# Nanobody substitutions against a DUF4351 domain protein

The target was a DUF4351 domain-containing protein from Polyangiaceae.

Target sequence: MAWYDICVDAQEWYQQQLEEAEQRGRFKAMARLYGIRLGRPLTEAESANLAQRLDRLGEERVGEVMLTSSPDALARWLSDPAAQ

Starting nanobody, numbered sequentially along the chain: QVQLVESGGGSVQAGGSLRLSCAASGSLSSINLLGWYRQAPGKQRELVAAIVMRSTIVYADFVKGRFTISRDNAKNTVYLQMNSLKPEDTAVYYCKAIEVDESNYVRFYDYWGQGTQVTVSS

Backbone model:
Amino acid sequence: MAWYDICVDAQEWYQQQLEEAEQRGRFKAMARLYGIRLGRPLTEAESANLAQRLDRLGEERVGEVMLTSSPDALARWLSDPAAQ
Amino acid sequence: QVQLVESGGGSVQAGGSLRLSCAASGSLSSINLLGWYRQAPGKQRELVAAIVMRSTIVYADFVKGRFTISRDNAKNTVYLQMNSLKPEDTAVYYCKAIEVDESNYVRFYDYWGQGTQVTVSS
């Protein structure tokens, strides 16, 4: 493997680490807002569902639900795998 | 501690425009939500627009296309530009912020301004 190819691979790896850290930070921030709305930390199941919802629906829709739902409705939304 | 002061409300004819401002008197560096809610007489307070996680913008369905939220970090101020106003937009508009404590997961602070009246006449 040429020296040039090794340097390019290292740069690509570094960019991937930055992107993953940024996504973890944004997920934590959204999960924190959900927890504030529910008055408790999310369960592991709720966190997994939230991550899946963020991937499927995007931050705008997930943020809208957090901002506009009652705490009881929010908990039900997090538990329902088909929620929109 | 953050104090929020709204301004820019008033009376306007339908179809008109207003620009609301919300000046923050403390640091906004820990703000996880910053936005606008409104409350019409006899109704519950409802979301209008918010900036979530410092950059994600959310609008309520009823205001998309007519209102624009923005912020000026140098002035510690968030704005709501309201165009094409309708009589049903008549309400008291409140600025809201949520500050989180990054060192203590359960600690957060919920701030509201005192509100500014918007009246839209037909």

Nothing here rests on binding measurements; every structure and every effect is a prediction.

## L33F

Once L33F was introduced, the nanobody became a weaker binder in the prediction. In the parent sequence, meaning the best one so far, the binder's L33 sat in CDR1 and packed against the target's L67. Phenylalanine kept the position hydrophobic, but this design could not be placed on the target with confidence. A rigid ring may have fitted poorly where a leucine had served, though without a reliable structure that remained a guess. We kept the leucine.

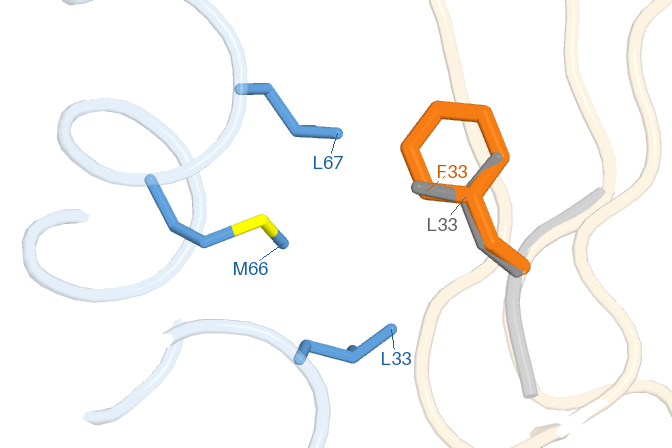
L33F laid onto the parent's pose near target L33, M66 and L67, with the old side chain in gray, the new one in orange and the target's residues in blue. Each close-up shows one of several predicted models, with close polar atoms joined by dashes; the discussion ignores those that don't recur across predictions.

## Y105R/F108M

Following Y105R/F108M, the binder was predicted to hold the target less tightly. Both positions lay in CDR3. Y105 had hydrogen-bonded through its backbone to the target's R32 and rested against R32 and P41, while F108 had packed on the target's I36. No trustworthy pose emerged for the new design. An arginine next to R32 could have been repelled, and a flexible methionine could have covered I36 less well, but we could not separate the two effects. Neither substitution was kept.

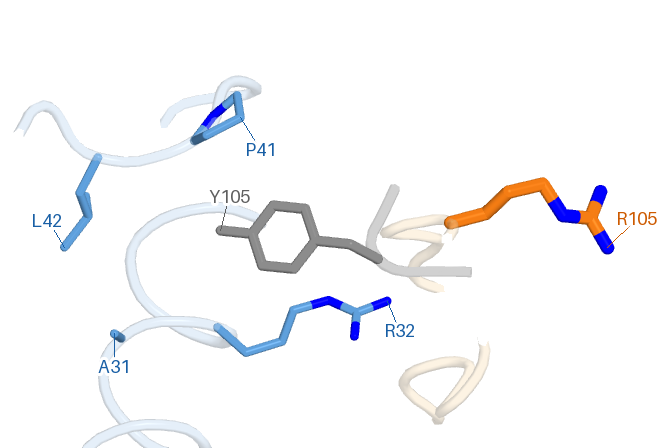
Y105R, superimposed on the parent's pose, with target A31, R32, P41 and L42.

## D101E

Taken on its own, D101E appeared to disfavor binding strongly in the model. The binder's D101, also in CDR3, had only grazed the target's R32, and with glutamate there the binding mode became uncertain. Notice how small the chemical change was: the same charge, with one extra methylene. So faint a contact did not explain so large a loss. Perhaps the short aspartate helped to shape the loop, and it stayed in place.

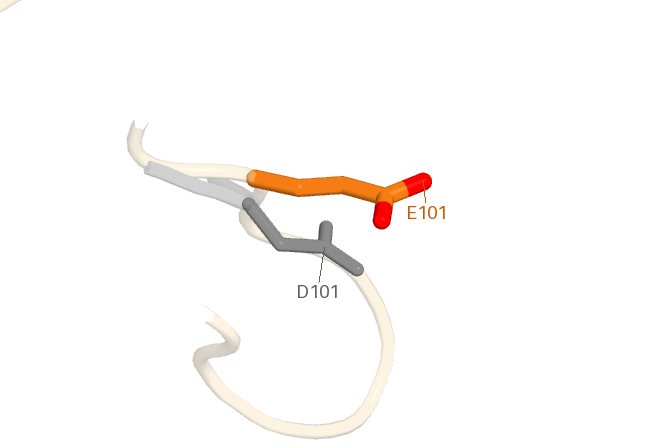
D101E, with no target residue near enough to be drawn.

## D101Y/Y105R

With D101Y/Y105R, predicted binding deteriorated relative to the parent sequence. The design gave up the aspartate at the edge of the target's R32 for a bulky ring, and put a positive charge in place of the tyrosine that had lain against R32 and P41. Again there was no dependable pose. Each position had already figured in a design that lost ground, so either could have been responsible, and the pair was discarded.

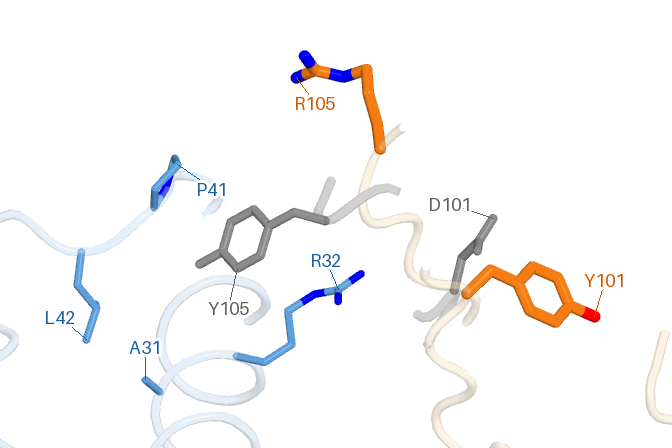
D101Y/Y105R overlaid on the parent's pose, alongside target A31, R32, P41 and L42.

## V100L

When the binder carried V100L, its predicted affinity for the target rose sharply. Valine at this CDR3 position had packed only against the target's R32. Leucine, longer by one carbon, kept that contact and also reached A29 on the same helix. Elsewhere, the binder's N32 stopped packing against the target's L33, evidently an affordable loss.

Why might so little extra length have helped? Alanine's small side chain leaves room on a helix surface, and the stem of an arginine offers a nonpolar surface to lean on. Leucine probably filled the space between them better than valine could. This design became the parent sequence.

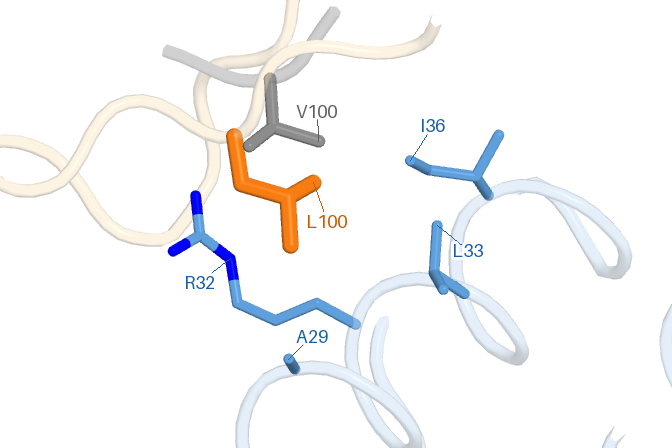
V100L among target A29, R32, L33 and I36.

## D101Q

In the D101Q variant, the modelled association with the target was far weaker than in the parent sequence. In that new parent, the backbone of the binder's D101 formed a hydrogen bond to the target's R32. Glutamine left us with no reliable pose. Any of these residues has the same backbone groups to offer, so the aspartate side chain may have mattered by holding them in position. Charge alone seemed insufficient, since glutamate had also fared badly. We retained D101.

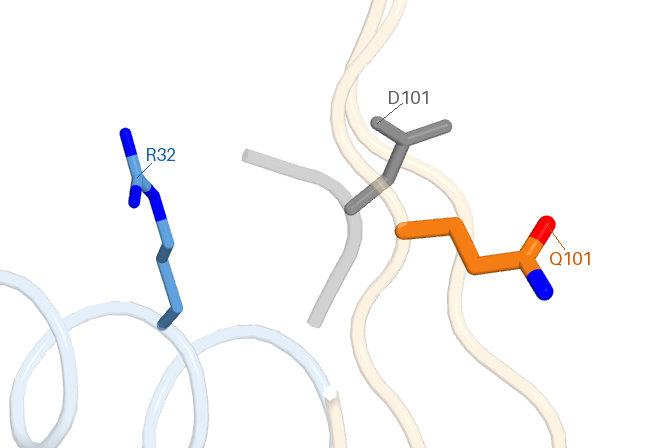
D101Q beside target R32.

## A50P/L100V

Once A50P/L100V was introduced, the nanobody became a much weaker binder by prediction, with no convincing placement on the target. The binder's A50, at the start of CDR2, had made only glancing contact with the target's L67. Proline removes a backbone NH and restricts the chain, which could have disturbed the strand there. Meanwhile, the return to valine undid the substitution that had reached the target's A29. That reversal was probably costly in itself, so the proline's share was unclear. The parent sequence stood.

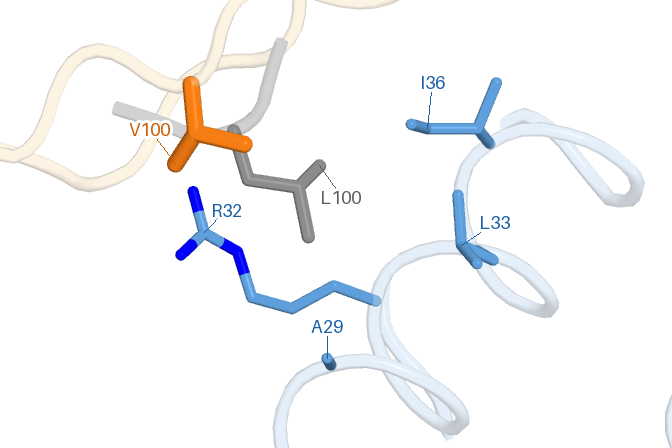
The L100V substitution, placed on the parent's pose, with target A29, R32, L33 and I36.

## S55D/T56N

Following S55D/T56N, the binder was expected to grip the target far less tightly. These CDR2 neighbors had both made polar contacts: S55 hydrogen-bonded to the target's R26, and T56 hydrogen-bonded to E59 while packing against E59 and E60. You might imagine an aspartate pairing well with R26, but the design yielded no credible pose. It had lost both hydroxyl groups and brought a negative charge near the target's glutamates, and either change might have hurt. Both substitutions were dropped.

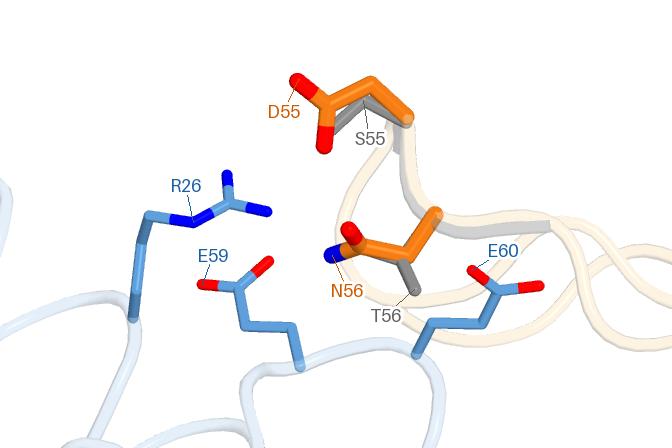
S55D/T56N mapped onto the parent's pose near target R26, E59 and E60.

## D101L/Y105V

Taken as a pair, D101L/Y105V appeared to disfavor binding in the calculation. The binder's D101 and Y105 had each hydrogen-bonded through the backbone to the target's R32, and the tyrosine had packed on it too. Neither the leucine nor the valine kept any consistent contact with the target. That side-chain changes should erase backbone bonds suggested that the loop had shifted, although we could not say which substitution moved it. This design was set aside.

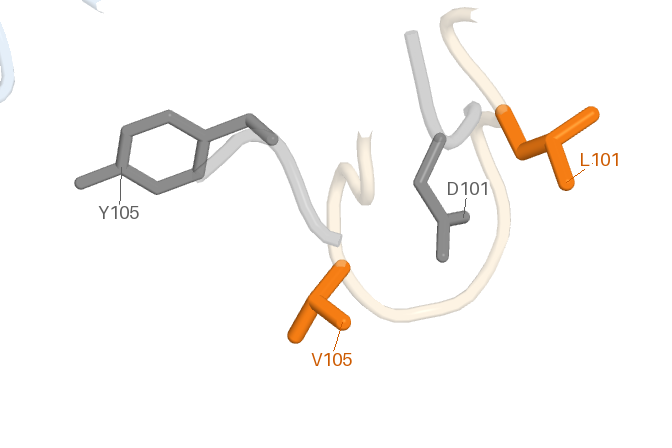
D101L/Y105V, with the old binder laid onto the new pose and no target residue close enough to draw.

## S55T/L100V

With S55T/L100V, computed binding fell below that of the parent sequence. Threonine at binder position 55 still had a hydroxyl, yet it merely brushed the target's R26, where serine had formed a hydrogen bond. Valine at 100 kept R32 but lost A29, and the binder's N32 regained its packing on the target's L33. This mirrored what V100L had done, so the reversal alone might have accounted for the decline. We stayed with S55 and L100.

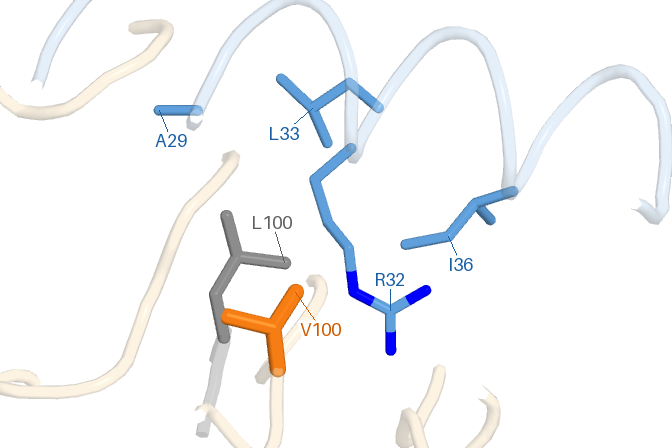
The L100V substitution next to target A29, R32, L33 and I36.

## D101Y

When the binder carried D101Y alone, its predicted affinity fell steeply. The tyrosine made no lasting contact with the target, and the backbone hydrogen bond from position 101 to the target's R32 disappeared. The effects ran along CDR3: Y105 and R107 lost their own backbone bonds to R32, and L100 came away from the target's A29.

New contacts did appear. The binder's E102 packed against the target's K28 and formed a salt bridge with it, and the binder's V106 settled against R32, but these did not compensate. Here was our clearest hint that aspartate organized the whole loop around R32, and it remained in the sequence.

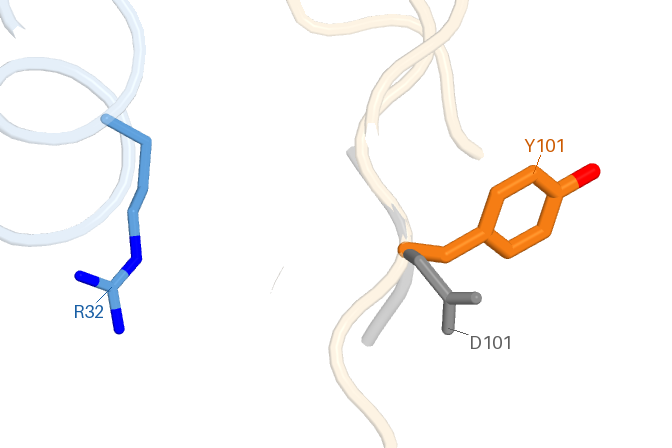
D101Y shown with target R32.

## V58T

In the V58T variant, the predicted hold on the target was much weaker than in the parent sequence. The binder's V58, in CDR2, had packed against the target's G63, E64 and L67. Threonine kept E64 and L67 but lost G63. The two side chains have nearly the same shape, with a hydroxyl standing in for a methyl. A glycine leaves a shallow hollow on a helix, and a polar group there probably gave up water without finding a good partner. Valine was kept.

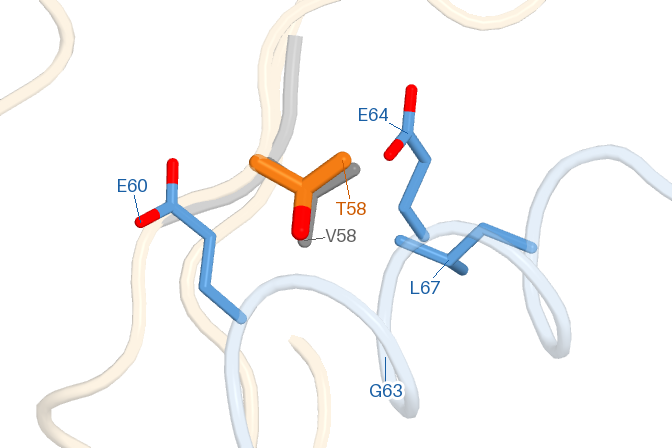
V58T facing target E60, G63, E64 and L67.

## A50R

Once A50R was introduced, the nanobody became a far weaker binder in the model. Alanine had only just touched the target's L67, and with arginine no pose could be trusted. A light contact need not mean that there is spare room. The binder's L33, L47 and V58 also gathered around that target leucine, so a long, charged side chain plausibly intruded on a close hydrophobic fit. Position 50 remained alanine.

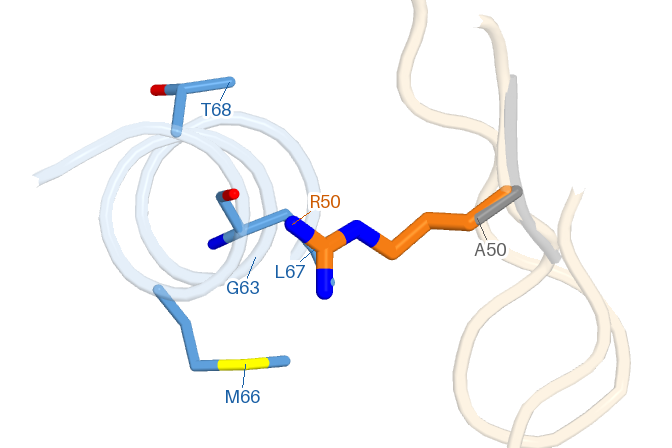
A50R superimposed on the parent's pose, with target G63, M66, L67 and T68.

## I57R

Following I57R, the binder was predicted to bind less tightly. The isoleucine, in CDR2, had been in marginal contact with the target's E60, and so was the arginine. No salt bridge formed, despite the opposite charges. The contacts therefore did not explain the loss; possibly the branched isoleucine had better supported the strand between the binder's T56 and V58. The substitution was not carried forward.

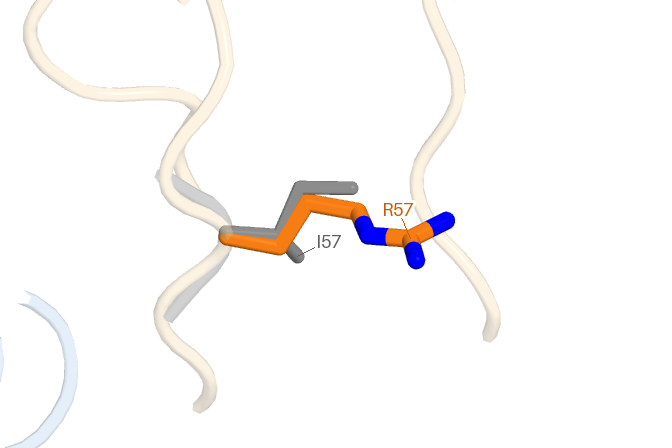
I57R, with no target residue within drawing distance.

## S55M

Taken on its own, S55M appeared unfavorable for predicted binding. Methionine packed against the target's R26 but could not make the side-chain hydrogen bond that serine had. The binder's V52 also picked up a contact with the target's M30. So this design gained packing and still lost ground, which suggested that the small polar group at 55 was worth more than the added nonpolar surface. Serine stayed.

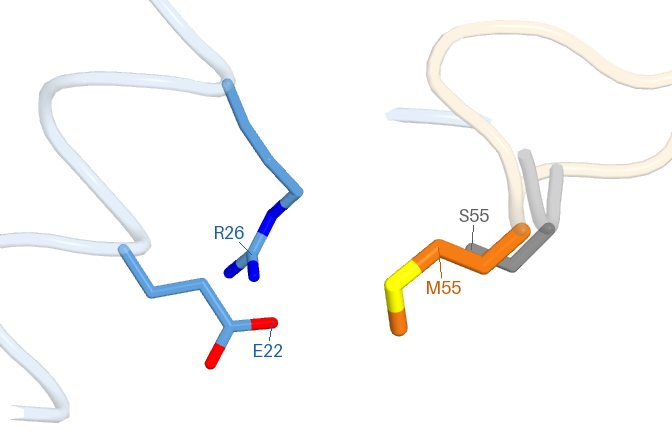
S55M near target E22 and R26.

## Y105A/F108Y

With Y105A/F108Y, predicted binding improved over the parent sequence. Alanine at binder position 105 gave up the ring's packing on the target's R32 but preserved the backbone hydrogen bond to it. Tyrosine at 108 packed on the target's I36, as phenylalanine had.

The ring at 105 was thus dispensable in this setting. Arginine and valine there had belonged to weaker designs, though always with a second substitution. The contacts offered no clear reason for the gain, and we could not credit either change alone. Both went into the new parent sequence.

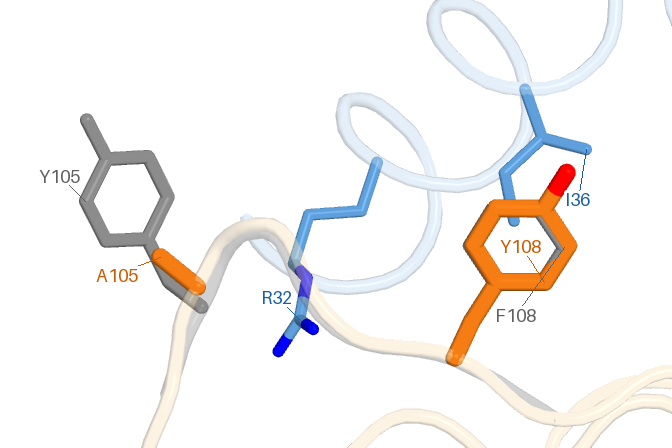
Y105A/F108Y with target R32 and I36.

## M53L

When the binder carried M53L, its expected affinity rose. Methionine at this CDR2 position had hydrogen-bonded through its backbone to the target's R26 and packed against R26, A29, M30 and E59. Leucine kept all of that except the contact with E59. A shorter, less flexible side chain may have covered the same nonpolar patch at a smaller cost in lost motion, while avoiding a charged neighbor. This design took over as the parent sequence.

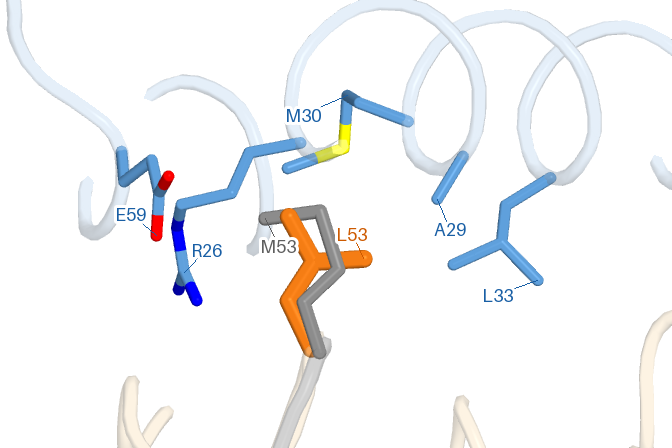
M53L amid target R26, A29, M30, L33 and E59.

## V58L

In the V58L variant, the computed interaction with the target was weaker than in the parent sequence. Leucine at binder position 58 retained the target's G63, E64 and L67 and extended to E60 as well. The extra contact brought no benefit, perhaps because it pressed nonpolar bulk against an acidic residue. Together with the threonine result, this suggested a site sensitive to both size and polarity. We kept valine.

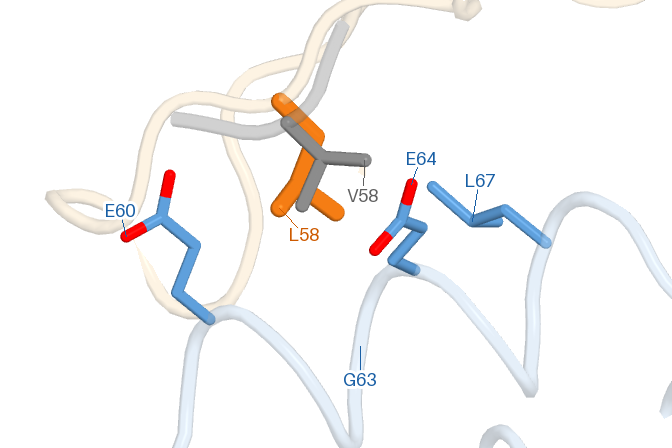
V58L against target E60, G63, E64 and L67.

## Y59R

Once Y59R was introduced, the nanobody was predicted to be neither an appreciably tighter nor a weaker binder. The CDR2 tyrosine had scarcely touched the target's E64, whereas arginine formed a salt bridge with the target's E60. Salt bridges near the rim of an interface often gain little, because both partners were already well served by water, and that may have been the case here. The parent sequence was left unchanged.

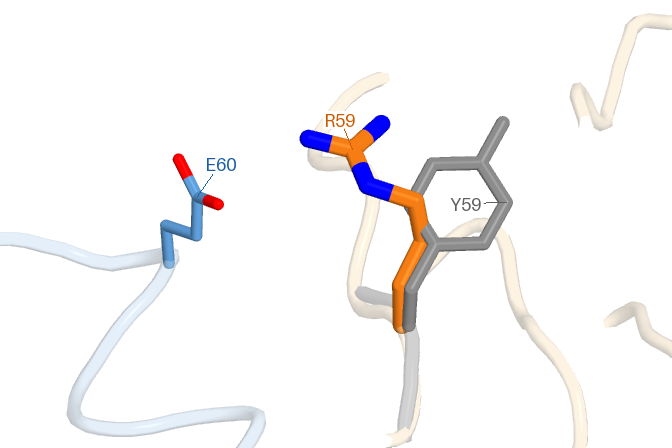
Y59R with target E60.

## The resulting nanobody

The best design combined M53L, V100L, Y105A and F108Y. Its predicted binding was far better than that of the starting nanobody, and its interface was modelled with confidence.

Final sequence: QVQLVESGGGSVQAGGSLRLSCAASGSLSSINLLGWYRQAPGKQRELVAAIVLRSTIVYADFVKGRFTISRDNAKNTVYLQMNSLKPEDTAVYYCKAIELDESNAVRYYDYWGQGTQVTVSS

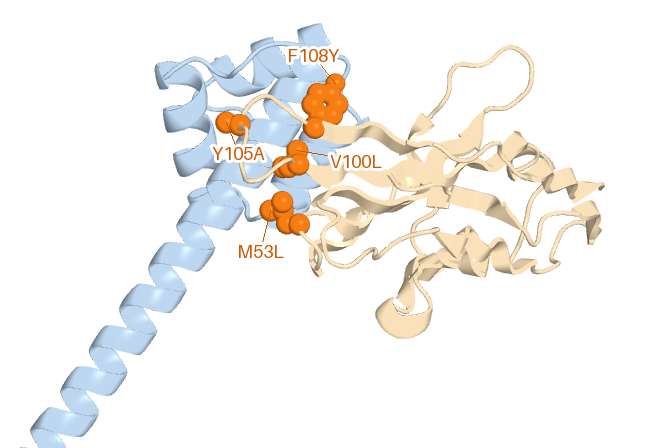
The whole final complex, with the target in pale blue, the binder in pale orange and the side chains that differ from the start as orange spheres.

## What this target wanted from a binder

Around the target's R32, the predictions favored a CDR3 that offered backbone hydrogen bonds from positions 101, 104, 105 and 107. Aspartate at 101 seemed to underpin that arrangement, since every replacement tried, even glutamate, came with weaker predicted binding. Alanine sufficed at 105 when paired with tyrosine at 108, whose ring lay on the target's I36. Leucine was preferred at binder positions 100 and 53, approaching the target's A29 alongside R32 and M30 respectively, while the binder's I98 covered the target's L33.

At the target's L67, the predictions favored closely fitted nonpolar side chains: the binder's L33, L47 and V58, with a small alanine at 50. Polar contact came from the hydroxyls of the binder's S55 and T56, directed at the target's R26 and E59.

The changes to avoid were added bulk or polarity around L67, loss of those hydroxyls, and disturbance of the loop around R32. Arginines near the target's acidic edge brought no predicted gain, and additional contacts did not by themselves make a better design.